Minibinder substitutions against a Sphingomonadales zinc-binding domain-containing protein

Target, a zinc-binding domain-containing protein from Sphingomonadales: MKQPPFGWIPGRENYMPLRTLFDCALYKVNLRVTCKACDHSRVVDAPGLWWLAERKRWDQDIRTFSRRFYCGECWRKRRFVVRNVKVIQSQEEAEGPLLPGPDKREWKARLSRYRA

Starting binder: MKVTLSDKEIEKIAKIFVERAKEELQINYKLKQYVIVFAKVFEDGELMGEIYLIDDENPHIGLLNIMSFKYGENLEEQIKKGLKAVRKVLKELN

Modelled complex:
């Protein structure tokens, strides 16, 4: 049983802000990462990041996980890691290649644990 | 063809990071599609050394803060420990 999508609808999103990467996978929501230094912005595949974090046993809280992001543009142009970014949830499609996700059995196992 | 990191390379990279950290805030070491980064970062009023692994083919996702430690004593030892952790992560990414 899936919960209804927690979409980016003005005025309603603030009831139930997504807190974890698993929530992103459940509701099919991505993350828009915006560099505070150069204003470059990119939508990342948050459901795919969830599966990566699950396999790596990383903290899935979005605020904590956001410390792993950096500005790809600053890296591309200056070869310097800029971690000063803003992260917000987004219904936009992820840019670039999608990350591997779980197969159907793995997904069902995780859903079962969530609903328990 | 997998990306690996031998003990010999770890020793070499650690010496590079220690020497260059005297004058630089960030040192990059290219390893095929990845870049191993050593950075000095102020967090909460404390100078930290941090080791990152960046996938240069997917840079928007590749920031892996592999190890964070107080900058100063035992710098070379801490960097080697972080590079051994990078080796472990590389085996999982390949």
């Amino acid at each position: 049983m899936k919960q209804p999508p927690f979409g980016w609808i003005p005025g309603r999103e603030n009831y139930m802000p997504l807190r974890t990467l698993f929530d992103c996978a459940l509701y099919k929501v991505n993350l828009r990462v915006t560099c505070k230094a150069c204003d470059h912005s990119r939508v990342v595949d948050a459901p795919g990041l969830w599966w990566l974090a699950e396999r790596k046993r990383w903290d899935q809280d979005i605020r904590t996980f956001s410390r792993r992001f950096y500005c790809g543009e600053c890296w591309r142009k200056r070869r310097f890691v800029v971690r000063n970014v803003k992260v917000i949830q987004s219904q936009e499609e992820a840019e670039g290649p999608l990350l591997p996700g779980p197969d159907k059995r793995e997904w069902k196992a995780r859903l079962s644990r969530y609903r328990a | 063809m997998k990306v690996t990191l031998s003990d010999k390379e770890i020793e070499k990279i650690a010496k590079i990071f220690v020497e260059r950290a005297k004058e630089e805030l960030q040192i990059n070491y290219k390893l095929k599609q990845y870049v191993i980064v050593f950075a000095k970062v102020f967090e909460d009023g404390e100078l930290m050394g941090e080791i990152y692994l960046i996938d240069d083919e997917n840079p928007h996702i590749g920031l892996l803060n592999i190890m964070s430690f107080k900058y100063g004593e035992n710098l070379e030892e801490q960097i080697k420990k972080g590079l051994k952790a990078v080796r472990k992560v590389l085996k999982e990414l390949n």

All structures and binding effects described here, however plausible, were computed rather than measured.

With Q26R+V35L+E43Q, the binder was predicted to bind far worse than its parent, the best design up to that point. No reliable pose emerged. In the parent, binder Gln26 hydrogen-bonded to the backbone of target Arg79 and Val81, Val35 rested on target Trp75, and Glu43 formed a salt bridge with target Arg83. The mutant added positive charge and removed negative charge near arginines, which may have hurt, but no single substitution could be blamed.

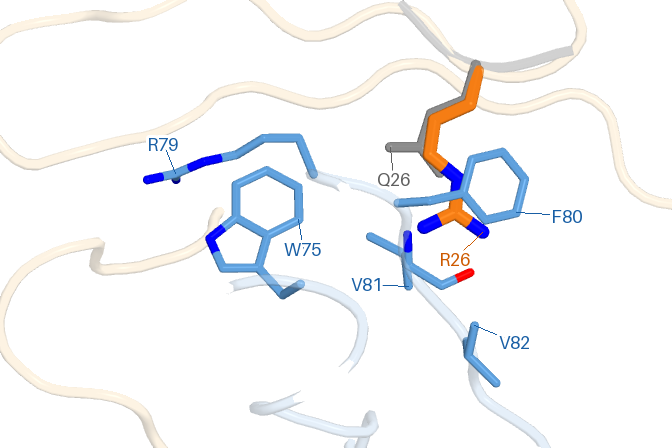
Q26R overlaid on the parent's pose near target Trp75 and Arg79 to Val82, with the old side chain gray, the new one orange and target residues blue. In every panel, a dashed line is a polar contact in that particular model; only those that persist from model to model count as bonds in the text.

The predicted effect of I61G+I66Y on affinity was beneficial. Glycine at binder loop position 61 gave up a contact with target Leu99. On the fourth strand, where Ile66 had made no lasting contact, tyrosine lay against target Arg83 and hydrogen-bonded to it. An aromatic ring with a hydroxyl suits arginine's flat, polar end, although the glycine may also have contributed. Both substitutions were carried forward.

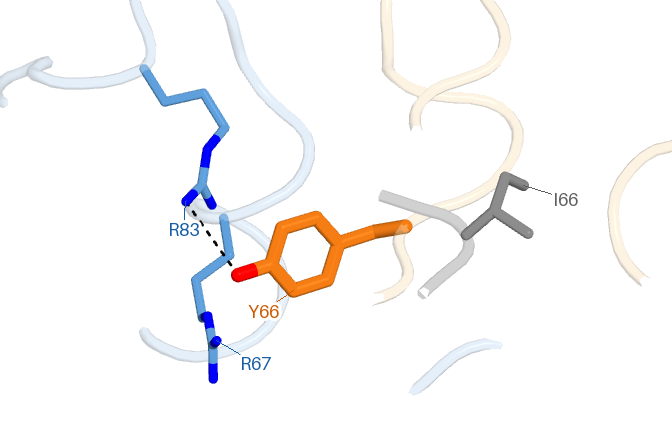
I66Y beside target Arg67 and Arg83, with the old binder overlaid on the new pose.

The P59Y+G62N+L63F mutant was predicted to associate far less readily than the parent and could not be placed with confidence. Binder Pro59 had no steady contact in this parent, and Gly62 only grazed target Arg68 and Tyr70. Leu63, however, hydrogen-bonded through its backbone to target Arg68 and fitted against Arg68, Tyr70 and Arg83. Enlarging all three residues may have distorted the loop that positioned it.

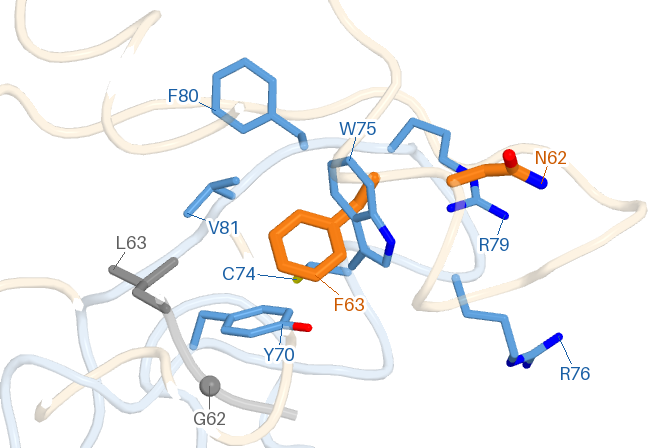
L63F and G62N overlaid on the parent's pose near target Tyr70, Trp75, Phe80 and Val81.

Modelled engagement of the target by the I54E mutant waned sharply, leaving no dependable pose. Binder Ile54, on the third strand, had packed against target Tyr70 and Trp75. Glutamate probably placed a charge where those rings needed a hydrophobic partner, a cost that the target's many arginines did not offset.

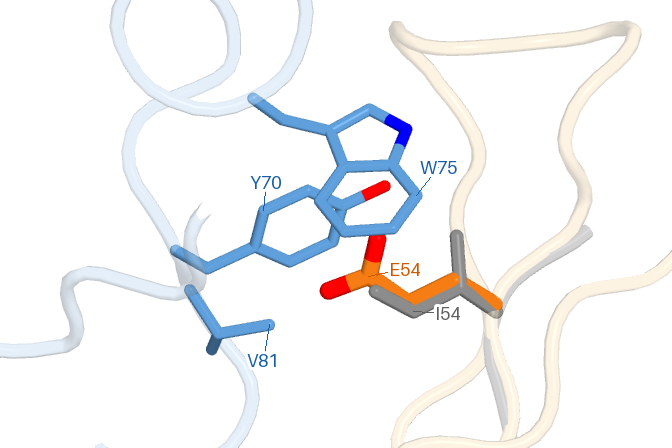
I54E overlaid on the parent's pose beside target Tyr70, Trp75 and Val81.

Given G62V+L93P, binding was expected to be greatly diminished, and the pose was uncertain. Both original residues had only brushed the target, Gly62 at Arg68 and Tyr70 and Leu93 at Lys56. Proline could have disturbed the end of the binder's second helix, or valine could have strained the loop, but the two effects were not separated.

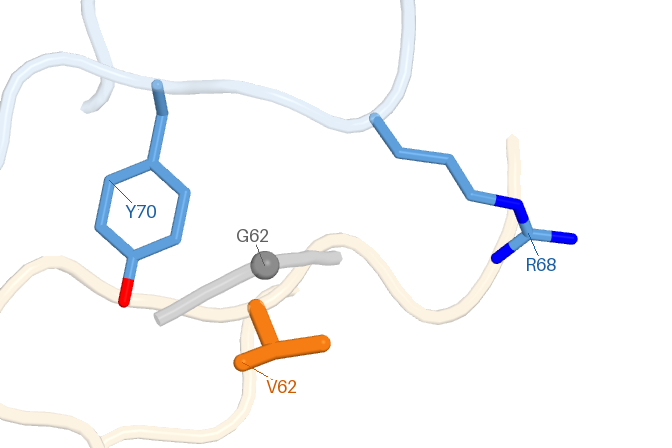
G62V overlaid on the parent's pose near target Arg68 and Tyr70.

For the D56V mutant, the predicted strength of binding shrank greatly, with no convincing pose. Binder Asp56, in the loop after the third strand, had hydrogen-bonded to target Trp75 and formed a salt bridge with Arg79. A valine side chain can do neither, which suggested that these polar contacts anchored the loop.

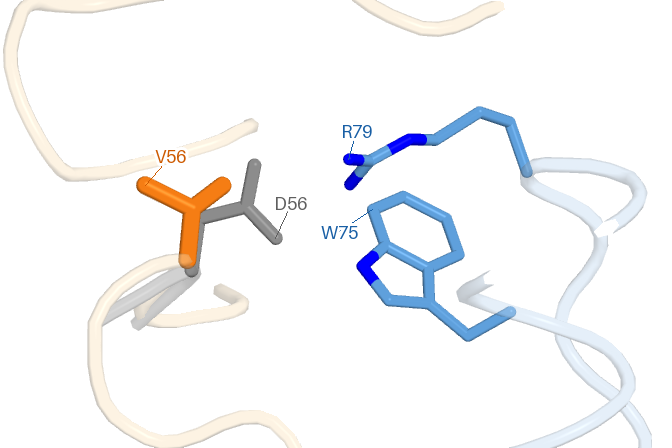
D56V overlaid on the parent's pose beside target Trp75 and Arg79.

As for N58D, the binder ended up with better predicted binding. Neither asparagine nor aspartate at this loop position made steady contact with the target, and binder Gln26 lost its hydrogen bond to the backbone of target Arg79, so the contacts did not explain the gain. Long-range attraction to the arginine-rich surface was one possibility. Asp58 was kept.

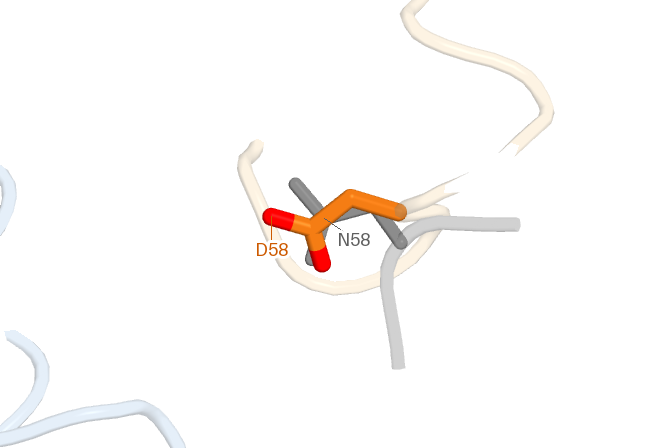
N58D, with no target residue close enough to be drawn.

No real effect on affinity was expected from Q33R. This binder loop position stayed out of regular contact with the target as either glutamine or arginine, so the added charge apparently had little to act on. The parent was retained.

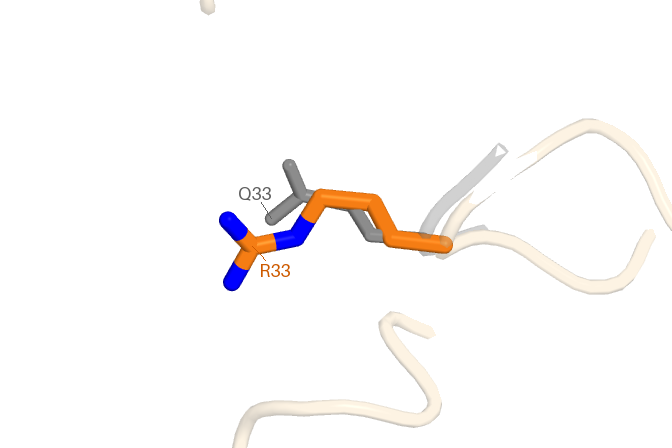
Q33R, with no target residue within drawing range.

The Q26N+Y66R mutant was predicted to associate much less readily than the parent. The shorter binder Asn26 kept the contact with target Phe80 and the hydrogen bond to the Val81 backbone, but no longer packed against Val81. Binder Tyr66 had lain against target Arg67 and Arg83 and hydrogen-bonded to both. Arg66 still touched Arg83, but lost those bonds and brought a positive charge close to both arginines. Repulsion was a likely contributor, alongside the lost packing.

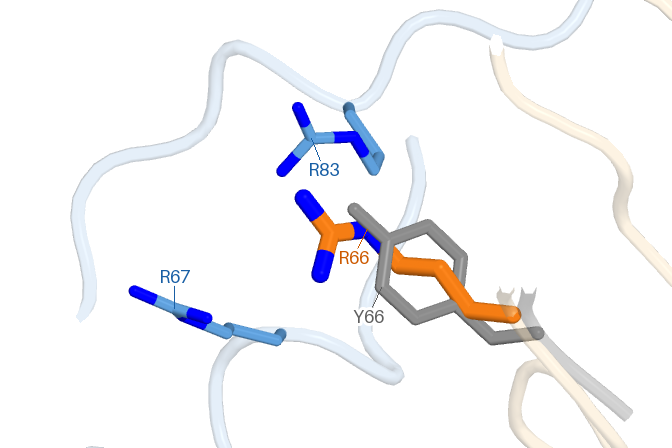
Y66R beside target Arg67 and Arg83.

Predicted engagement by the Y52L mutant fell steeply, and the model did not settle on a pose. Binder Tyr52, on the third strand, had covered target Val81 and Arg83. Leucine is smaller and has no ring to lay against an arginine, so in this parent it may have left the patch underfilled.

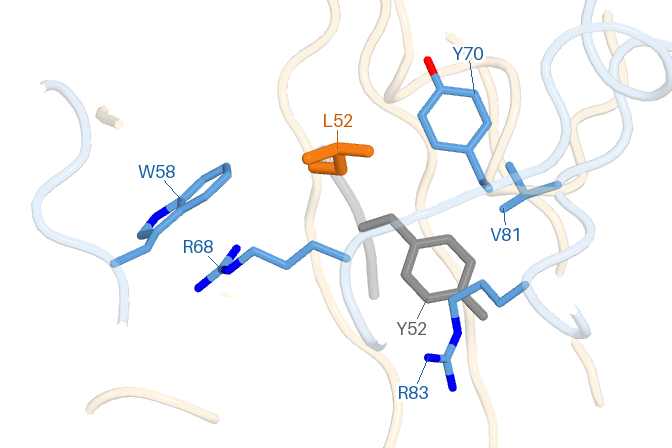
Y52L overlaid on the parent's pose near target Arg68, Tyr70, Val81 and Arg83.

Given E43D, the model expected essentially unaltered binding. Binder Glu43, on the second strand, had formed a salt bridge with target Arg83, which the shorter aspartate did not maintain. That particular bridge therefore seemed dispensable, at least with the negative charge preserved. The parent stayed as it was.

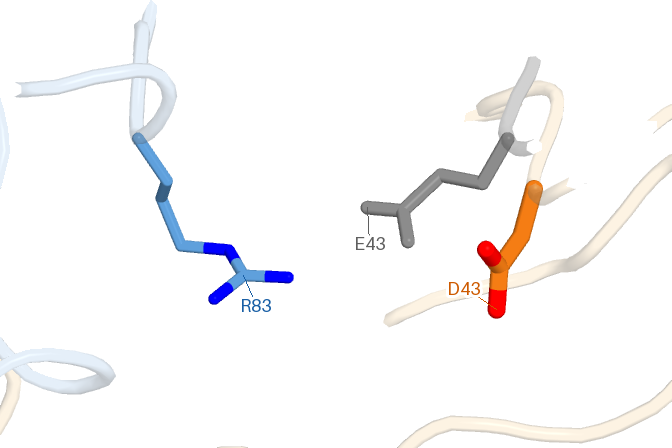
E43D near target Arg83.

For Y52L+G62I+E92Q, computed binding strength dropped a long way, and no trustworthy pose was found. Binder Glu92 had no steady contact in this parent, and Gly62 only skimmed target Arg68 and Tyr70. Y52L, which removed the ring over target Val81 and Arg83, had been very damaging alone, so the result said little about the other two substitutions.

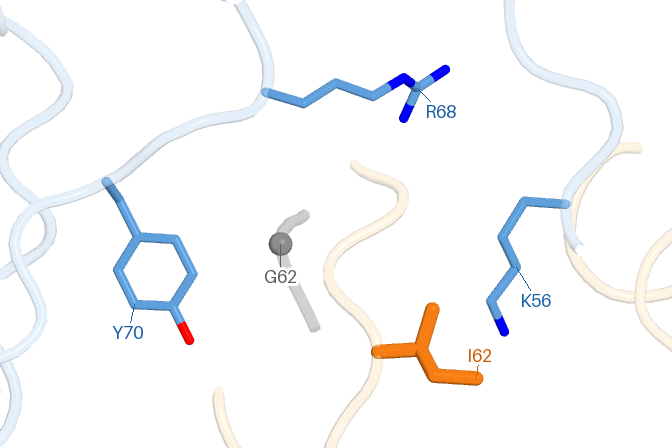
G62I overlaid on the parent's pose near target Lys56, Arg68 and Tyr70.

With A39R+Y52L+H60Y, the binder was predicted to bind better. On the second strand, where Ala39 had made no steady contact, arginine reached target Val81 and Arg83 and hydrogen-bonded to the Val81 backbone, despite the like charge of Arg83. Binder Leu52 retained only the Val81 contact. In the loop, Tyr60 touched target Arg42 and Pro97 where histidine had touched Leu99, and binder Gln26 regained its bond to the Arg79 backbone.

Arg39 may have filled space vacated by Tyr52, which would explain why leucine was now tolerated, but neither it nor Tyr60 was tested alone. All three substitutions entered the parent.

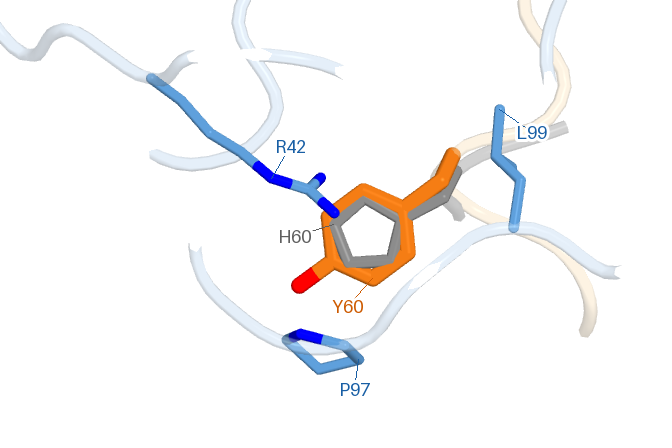
H60Y among target Arg42, Pro97 and Leu99.

The modelled effect of G62I on affinity was favorable. Where glycine had hardly reached the target, binder Ile62 nestled among target Leu49, Trp58, Phe65, Arg68 and Phe69. The surrounding loop adjusted: binder Gly61 formed a backbone-to-backbone hydrogen bond with target Tyr70, the Pro59 backbone bonded to target Arg42, and Tyr60 exchanged its contact with Arg42 for Leu99.

Filling this largely hydrophobic pocket probably drove the gain, and Ile62 was kept. The earlier losses involving position 62 had all included other substitutions in other parents, and so had not shown that glycine was required.

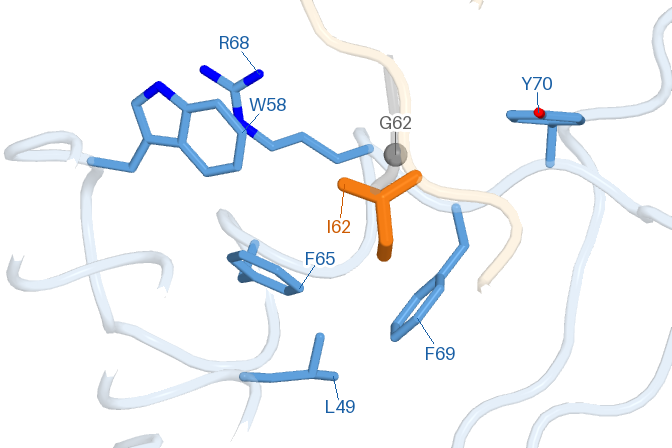
G62I among target Leu49, Trp58, Phe65, Arg68, Phe69 and Tyr70.

The R39M+P59V mutant was expected to associate far less readily than the parent, and its placement was unreliable. Methionine could not reproduce the side-chain hydrogen bond from binder Arg39 to the backbone of target Val81. Binder Pro59 had rested on target Pro97 and bonded through its backbone to Arg42, and valine may have loosened that loop. Either loss could have outweighed the removal of a like charge near target Arg83.

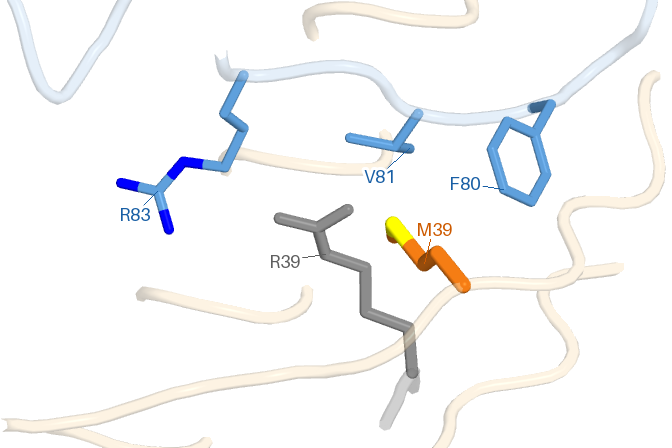
R39M overlaid on the parent's pose beside target Phe80, Val81 and Arg83.

Computed engagement by the Q26I+Y66E mutant weakened. Binder Ile26 still touched target Phe80 but lost the Val81 packing and glutamine's bonds to the backbone of Arg79 and Val81. Binder Glu66 gained a salt bridge with target Arg83 while giving up tyrosine's contacts with Arg67 and Arg68. Elsewhere, binder Asn28 lost its bond to the Arg79 backbone, and Leu52 lost a contact it had by then made with Arg83. The new charge pair apparently could not make up for all this.

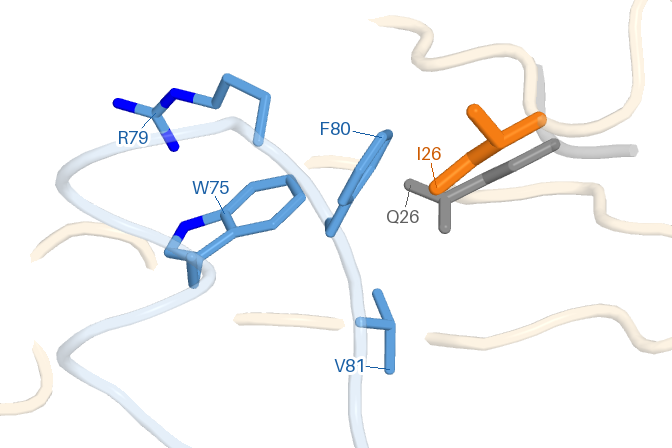
Q26I beside target Trp75, Arg79, Phe80 and Val81.

Given L63M+Y66L, the model expected diminished binding. Binder Met63 preserved leucine's backbone bonds and packing, whereas Leu66 only grazed target Arg83 in place of tyrosine's spread across Arg67, Arg68 and Arg83. Binder Leu52 lost contact with Arg83, and both the Ile62 packing and the Leu64 backbone bond to target Arg68 disappeared. This pointed toward the missing ring, though the substitutions were not tested separately.

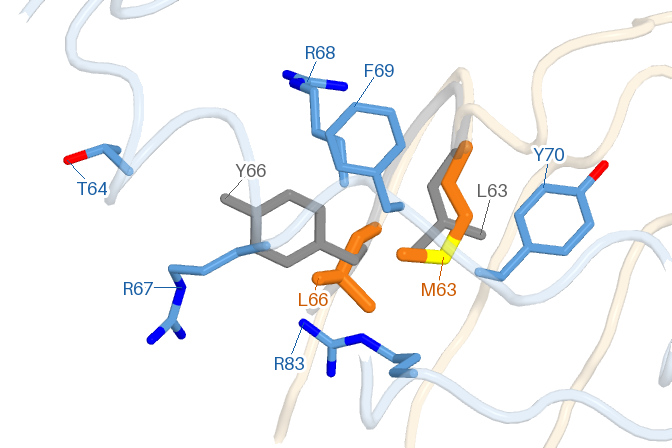
L63M+Y66L near target Arg67, Arg68, Tyr70 and Arg83.

The best design overall carried A39R+Y52L+N58D+H60Y+I61G+G62I+I66Y. It had a confidently modelled interface and was predicted to bind far better than the starting binder.

Final binder: MKVTLSDKEIEKIAKIFVERAKEELQINYKLKQYVIVFRKVFEDGELMGEILLIDDEDPYGILLNYMSFKYGENLEEQIKKGLKAVRKVLKELN

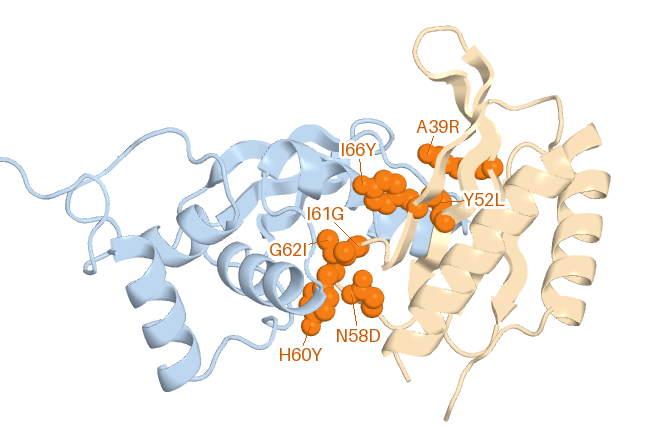
The whole final complex, with the target pale blue, the binder pale orange and side chains that differ from the start as orange spheres.

The predictions favored hydrophobic residues against the target's aromatic patches: binder Ile62 in the pocket lined by Leu49, Trp58, Phe65 and Phe69, Ile54 against Tyr70 and Trp75, and Val35 and Val37 on Trp75. Binder Pro59 and Tyr60 covered target Pro97 and Leu99, while the backbone of Gly61, Leu63 and Leu64 bonded to target Tyr70 and Arg68.

Around the target's arginines, they favored tyrosine at binder position 66, Asp56 paired with Arg79, and an acidic residue at 58, with Glu50 bridging to Arg83. The target backbone at Arg79 and Val81 was best served by hydrogen-bonding side chains, supplied by binder Gln26, Asn28 and Arg39. The predictions argued against a charge at 54, a nonpolar residue at 56, and leucine at 52 without the accompanying Arg39 and Tyr60. Replacing Gln26 or Tyr66 was also disfavored, although that evidence came only from combined substitutions.